# Side-chain swaps in a nanobody against a streptococcal DUF2187 protein

The target was a DUF2187 domain-containing protein from Streptococcus.

Target sequence: MNLTIKAGDYVKVLRNGEFHNIVQVKRIYGSVIETTHGIYNADTLASRINKTCIISGVVTWEDFHG

Starting nanobody, numbered sequentially along the chain: QVQLVESGGGMVQPGGSLRLSCAASGFTGRPSGMSWVRRAPGKGPEWVSTISGSGGDIYYADSVKGRFTISRDNAKNTLYLQMNSLKPEDTALYYCARYHYDEEELTVTIYWGQGTQVTVSS

Modelled complex:
Amino acid sequence: MNLTIKAGDYVKVLRNGEFHNIVQVKRIYGSVIETTHGIYNADTLASRINKTCIISGVVTWEDFHG
Amino acid sequence: QVQLVESGGGMVQPGGSLRLSCAASGFTGRPSGMSWVRRAPGKGPEWVSTISGSGGDIYYADSVKGRFTISRDNAKNTLYLQMNSLKPEDTALYYCARYHYDEEELTVTIYWGQGTQVTVSS
């Protein structure tokens, strides 16, 4: 199973493991995910500024169906 | 062909411990970040923990901090989750996830395993 994130996608942000907000991916480059609200490491999906914030790697349960 | 296979789930009483493993195969290049995600019956997916490719950066959901420990062994291409002080609320199907940044496509792909069941009950 897999899910691919690209520019234009909307992704959920978790803060301390709980839903925080939804942001749009503006672009991905140099192992950085730039969004409308924050920048994230592509390796971990964690915010470069606030380590309590991460992009959820799970969008819907349909993403688990192969 | 990439593959992630979780194991180590089972039934345990509250207060017990389990150690989950996730064997990765078919991935090339440098180690990349990995996570544990769980799905309890009747609920959506819940992120549990993330570890960077090198193992140098580690993150936990507040609900598991102090009880769970994520680790990895890059020589064995294996991810671990040590779960202590287990609660009924930890009952879920636990999935291993691995990230891949593709610098040519400018995408990040998340790969998922099939999951291993953890059941915590009296």

All structures and outcomes reported here were computed, and none rests on a measured affinity.

1. When the binder underwent S52L, its complex with the target was predicted to form far less readily. In the starting design, which served as the reference, S52 of CDR2 only grazed target D43 and T44. The leucine variant could not be placed reliably, perhaps because a bulky hydrocarbon suited this polar edge poorly.

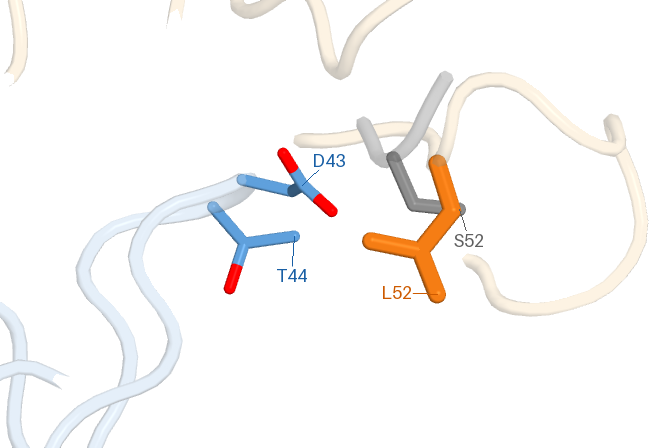
S52L beside target D43 and T44, with the old side chain in gray, the new one in orange and target residues in blue. Dashes in these pictures mark polar contacts in a single prediction; the text follows the consensus of the predictions, so the two can differ.

2. The next candidate carried Y59Q and was modelled as a much looser binder than the reference. The CDR2 tyrosine had rested against target A46 and K51, whereas glutamine yielded no trustworthy complex. An aromatic ring offers a broad face to a methyl group or a lysine stem, which a flexible amide probably could not reproduce.

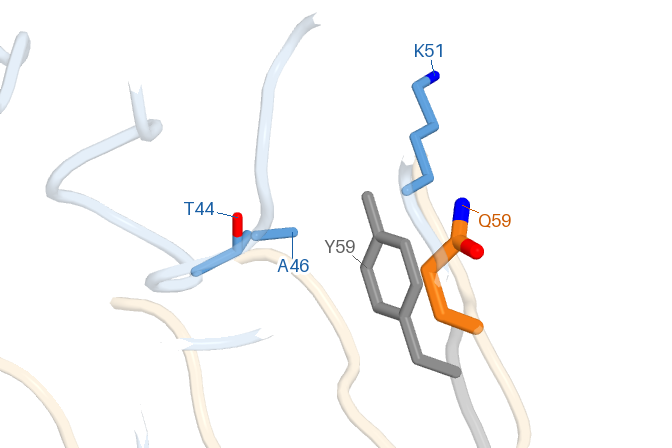
Y59Q with target T44, A46 and K51.

3. I110W left the predicted hold on the target far looser than that of the reference. I110 of CDR3 had formed a main-chain hydrogen bond with target L3 while lying against target I5 and G57. With tryptophan, no convincing arrangement emerged, suggesting that a residue pinned by its backbone had little room for an indole.

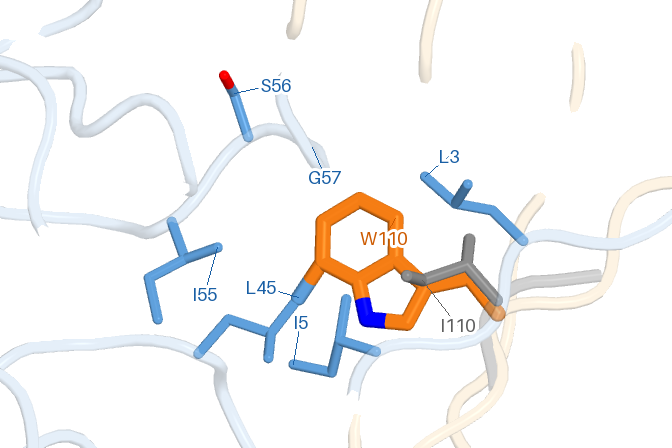
I110W among target L3, I5, L45, I55, S56 and G57.

4. Following G33R, the target was expected to be bound worse than by the reference. The backbone of G33 in CDR1 had hydrogen-bonded to target D43; arginine instead lay against that aspartate and formed a salt bridge. The binder shifted, so that its S35, W47 and I110 newly reached target D43, T44 and L45, respectively. Meanwhile its V37 and P45 parted from target V58, and P45 also from target W61. The salt bridge apparently did not repay the rearrangement.

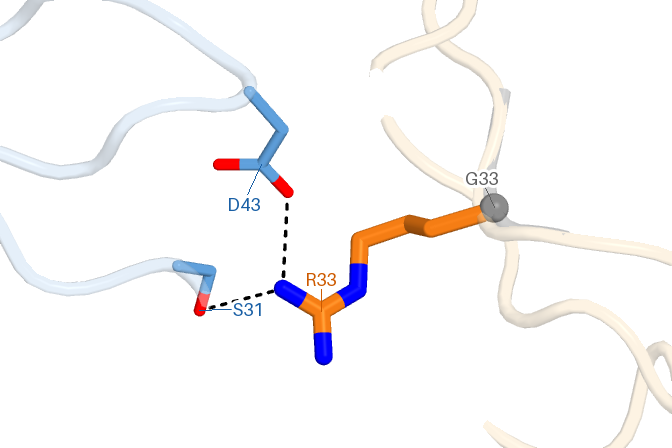
G33R with target S31 and D43, the old binder superimposed on the new pose.

5. T50N likely disfavored complex formation. The CDR2 threonine had leaned on target T44, but the asparagine variant had no well-defined binding mode. Both side chains are polar, so the missing feature may have been the branched shape and methyl group of threonine.

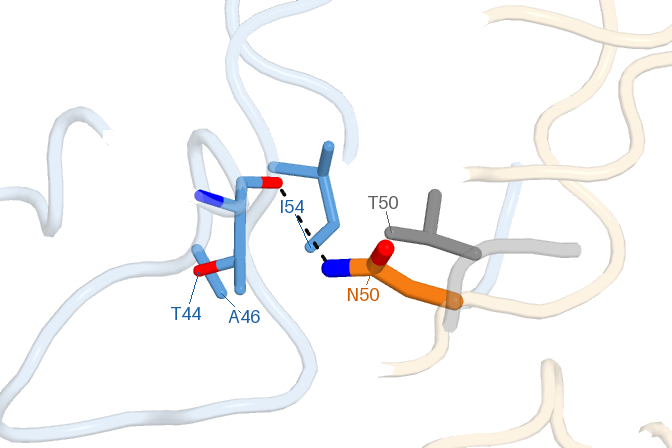
T50N near target T44, A46 and I54.

6. In the model, L106W seemed to hurt binding. Leucine and tryptophan at this CDR3 position both merely brushed target K6 and I28. The larger ring thus earned no additional packing, although the contacts did not explain why it fared worse.

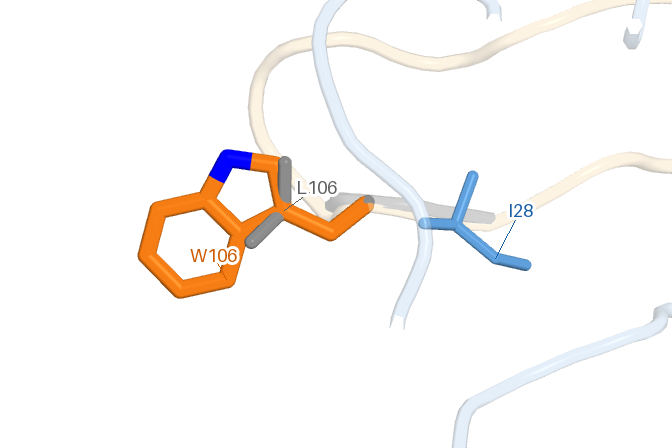
L106W beside target I28.

7. When the binder underwent G33K, the complex was computed to form far less readily. Glycine's backbone bonds to target D43 gave way to a complex that could not be modelled with confidence. Lysine, like arginine, complements aspartate in charge, but the close approach permitted by glycine appeared to matter more.

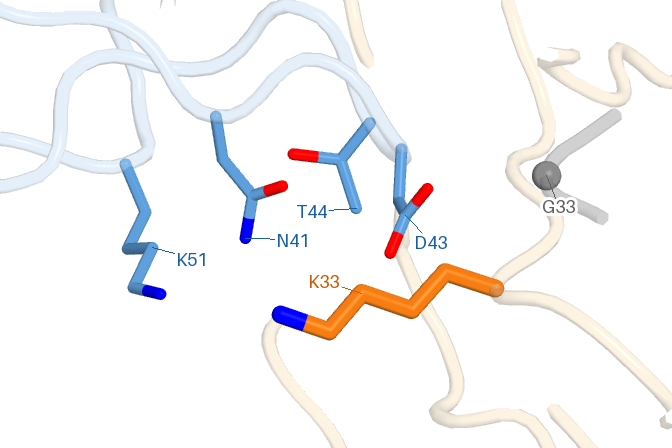
G33K with target N41, D43, T44 and K51.

8. The candidate bearing S52N was predicted to be about as tight a binder as the reference. Serine had skimmed target D43 and T44, while asparagine skimmed only T44, and binder P45 lost touch with target W61. Set beside S52L, this suggested that the position tolerated a modest polar group. The swap was not retained.

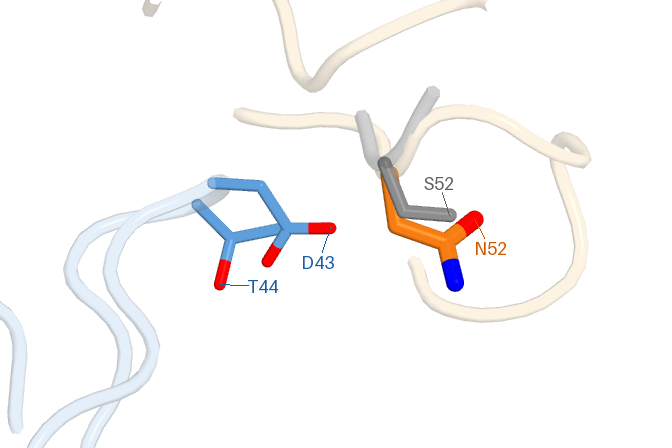
S52N next to target D43 and T44.

9. I110K left the modelled grip on the target much looser than the reference's. No dependable pose remained in place of isoleucine's backbone pairing with target L3 and packing against target I5 and G57. Burying a charge there was probably costly, and together with I110W the result pointed to a need for a moderately sized aliphatic residue.

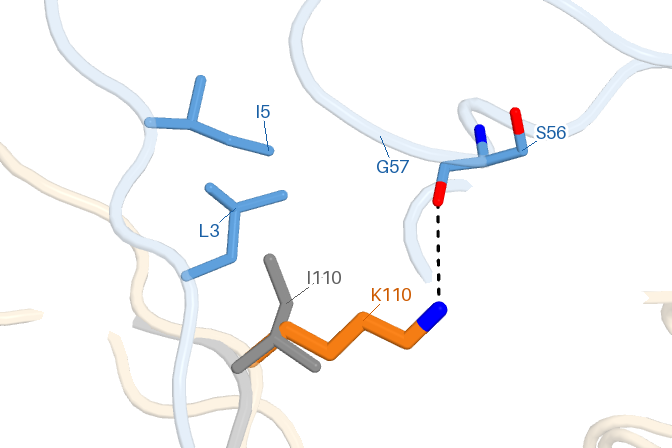
I110K among target L3, I5, S56 and G57.

10. Following Y99R, the target was predicted to be bound far worse than by the reference. Y99 of CDR3 had lain across target D43, T44 and L45, whereas the placement of the arginine variant was uncertain. Despite the aspartate, this patch seemed to call for packing by an uncharged side chain.

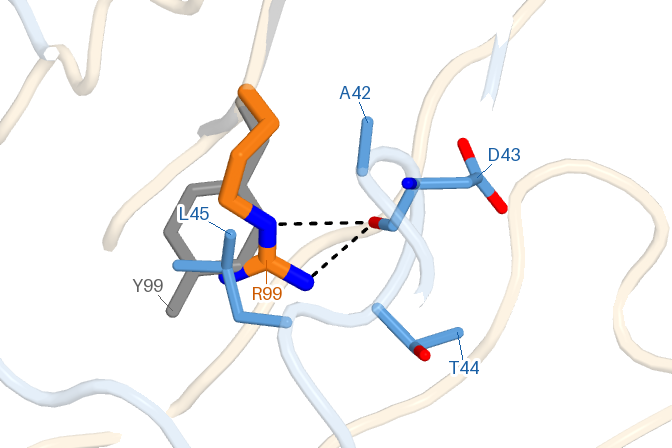
Y99R with target A42, D43, T44 and L45.

11. V108L was computed to disfavor complex formation. V108 of CDR3 had nestled among target I28, I33 and A42. Leucine kept the main-chain bond to target I5 but lost that packing, and binder Y101 came away from target S31 and A42. Since both residues are hydrophobic, shape was the probable cause.

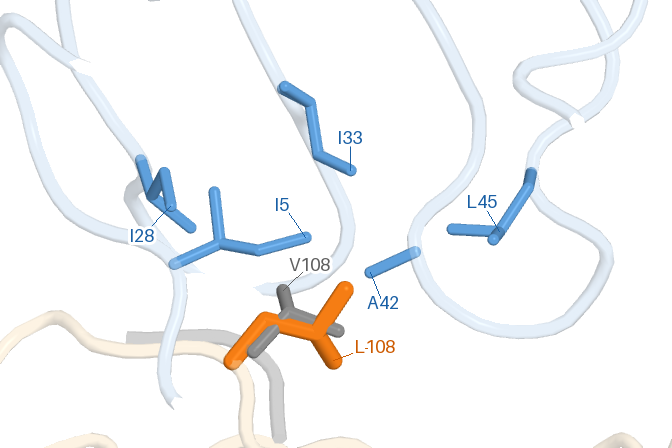
V108L among target I5, I28, I33, A42 and L45.

12. By prediction, P31L seemed neutral for binding. The CDR1 proline had made only glancing contact with target D43, and leucine made no persistent contact at all. The position appeared peripheral, and the starting design remained the reference.

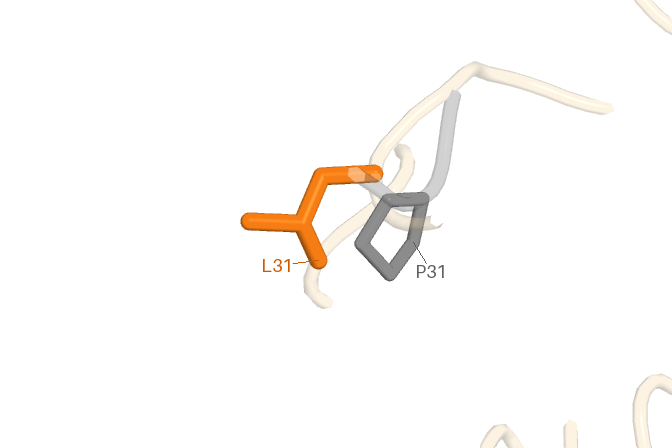
P31L, with no target residue near enough to be drawn.

13. When the binder underwent Y99M, its complex with the target was predicted to form far more readily. Methionine covered target D43, T44 and L45, just as tyrosine had. Elsewhere, binder I110 reached target L45 and binder P45 left target V58. These modest changes did not fully explain the gain, but a slimmer, flexible and uncharged chain may have let the surfaces settle together. Y99M was carried forward in the new reference.

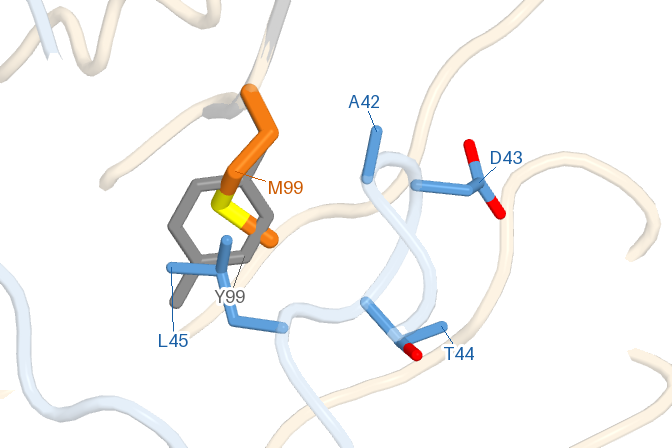
Y99M with target A42, D43, T44 and L45.

14. L106G was evaluated on that background, and the result was modelled as a tighter binder than the reference. Leucine had grazed target I28, whereas glycine lightly met target I5, K6 and I28, and binder T50 gained packing against target I54. Removing a little-used side chain may have freed CDR3 to lie closer to the target. The reference now carried Y99M + L106G.

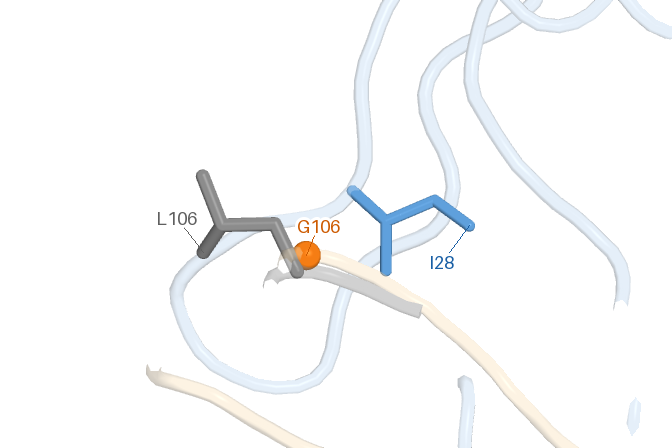
L106G beside target I28.

15. G33D left the expected hold on the target far looser than that of the reference. Glycine had still offered a backbone hydrogen bond to target D43, but aspartate gave no credible docked structure. Repulsion between carboxylates may have contributed, although the setbacks with arginine and lysine suggested that added bulk was itself unwelcome.

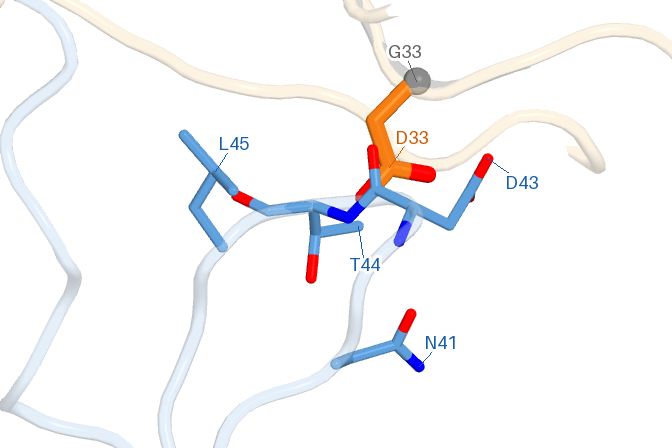
G33D superimposed on the earlier design's pose, with target N41, D43, T44 and L45.

16. Following V108L, now made in the updated reference, the target was computed to be bound far worse. Leucine preserved the backbone bond to target I5 and the contact with A42, but packed against target I5 and L45 instead of I28 and I33. Binder Y59 gained contact with target I54 as binder T50 lost it, binder M99 left target D43, and binder Y101 lost its hydrogen bond to the backbone of target S31. In both backgrounds, the longer side chain seemed to unseat its neighbors.

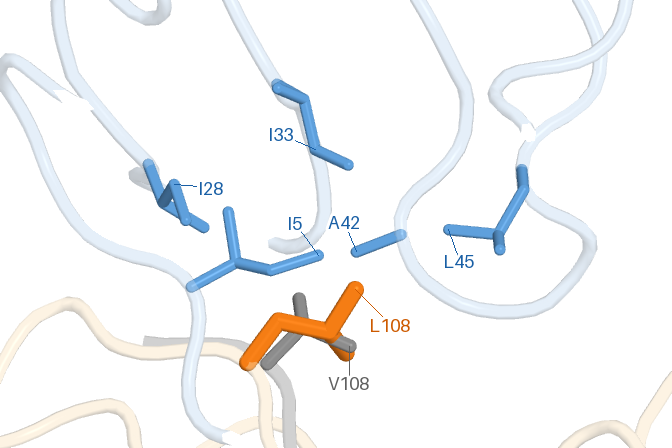
V108L with target I5, I28, I33, A42 and L45.

17. T50S was predicted to disfavor complex formation strongly. Threonine had packed against target T44 and I54, which serine scarcely reached. Binder Y59 regained target K51, but binder V37 and I110 lost target V58 and G57, respectively, and the main-chain bond between binder D62 and target N16 disappeared. Consistent with T50N, the threonine methyl appeared to help seat the wider interface.

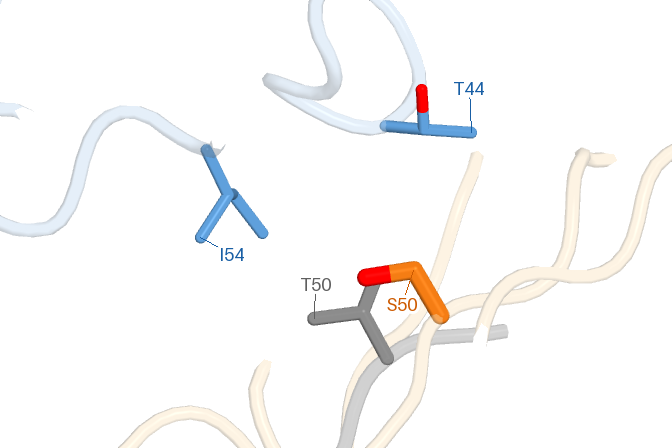
T50S near target T44 and I54.

18. As modelled, G106Y seemed to hurt binding. Tyrosine made the same faint contacts as glycine with target I5, K6 and I28, while binder I110 came away from target G57. As with tryptophan, a ring here bought no firm packing and may have hindered the seating of the loop.

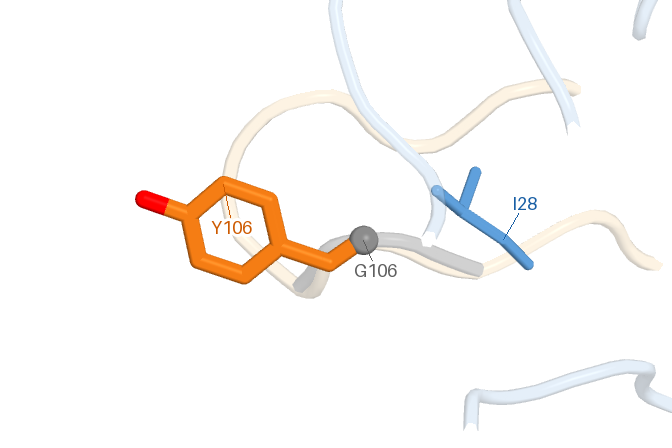
G106Y beside target I28.

The best design overall carried Y99M + L106G. It was predicted to bind far better than the starting nanobody, and its interface was modelled with confidence.

Final sequence: QVQLVESGGGMVQPGGSLRLSCAASGFTGRPSGMSWVRRAPGKGPEWVSTISGSGGDIYYADSVKGRFTISRDNAKNTLYLQMNSLKPEDTALYYCARMHYDEEEGTVTIYWGQGTQVTVSS

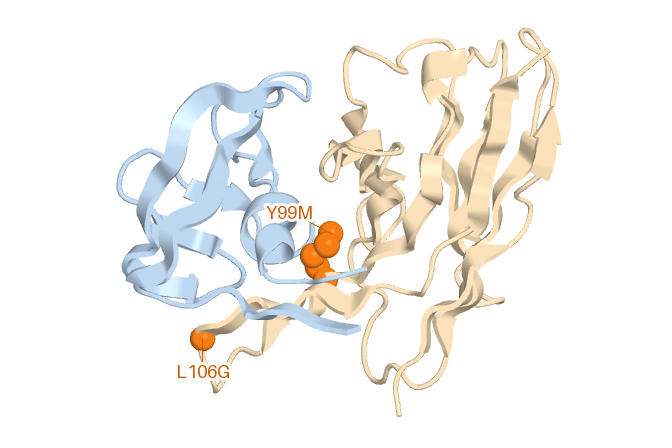
The whole final complex, with the target in pale blue, the binder in pale orange and the side chains that differ from the start as orange spheres.

The predictions favored a binder whose V108, I110 and W112 paired through the backbone with target I5, L3 and M1. Along that stretch, aliphatic side chains of closely matched size were preferred: valine at 108, facing target I28, I33 and A42, and isoleucine at 110. Around target D43 to A46, the preferred binder residues were glycine at 33, flexible and uncharged methionine at 99, methyl-bearing threonine at 50 and aromatic tyrosine at 59. Binder position 52 accepted a small polar residue, and 106 did best as glycine. Binder W47, D62 and Y101 also carried the modelled interface, although they were never varied.

The predictions argued against charged residues at binder positions 33, 99 and 110, even where target D43 invited a salt bridge. They also disfavored enlarging 108 or 110, placing leucine at 52 or a ring at 106, and giving up the methyl at 50 or the ring at 59.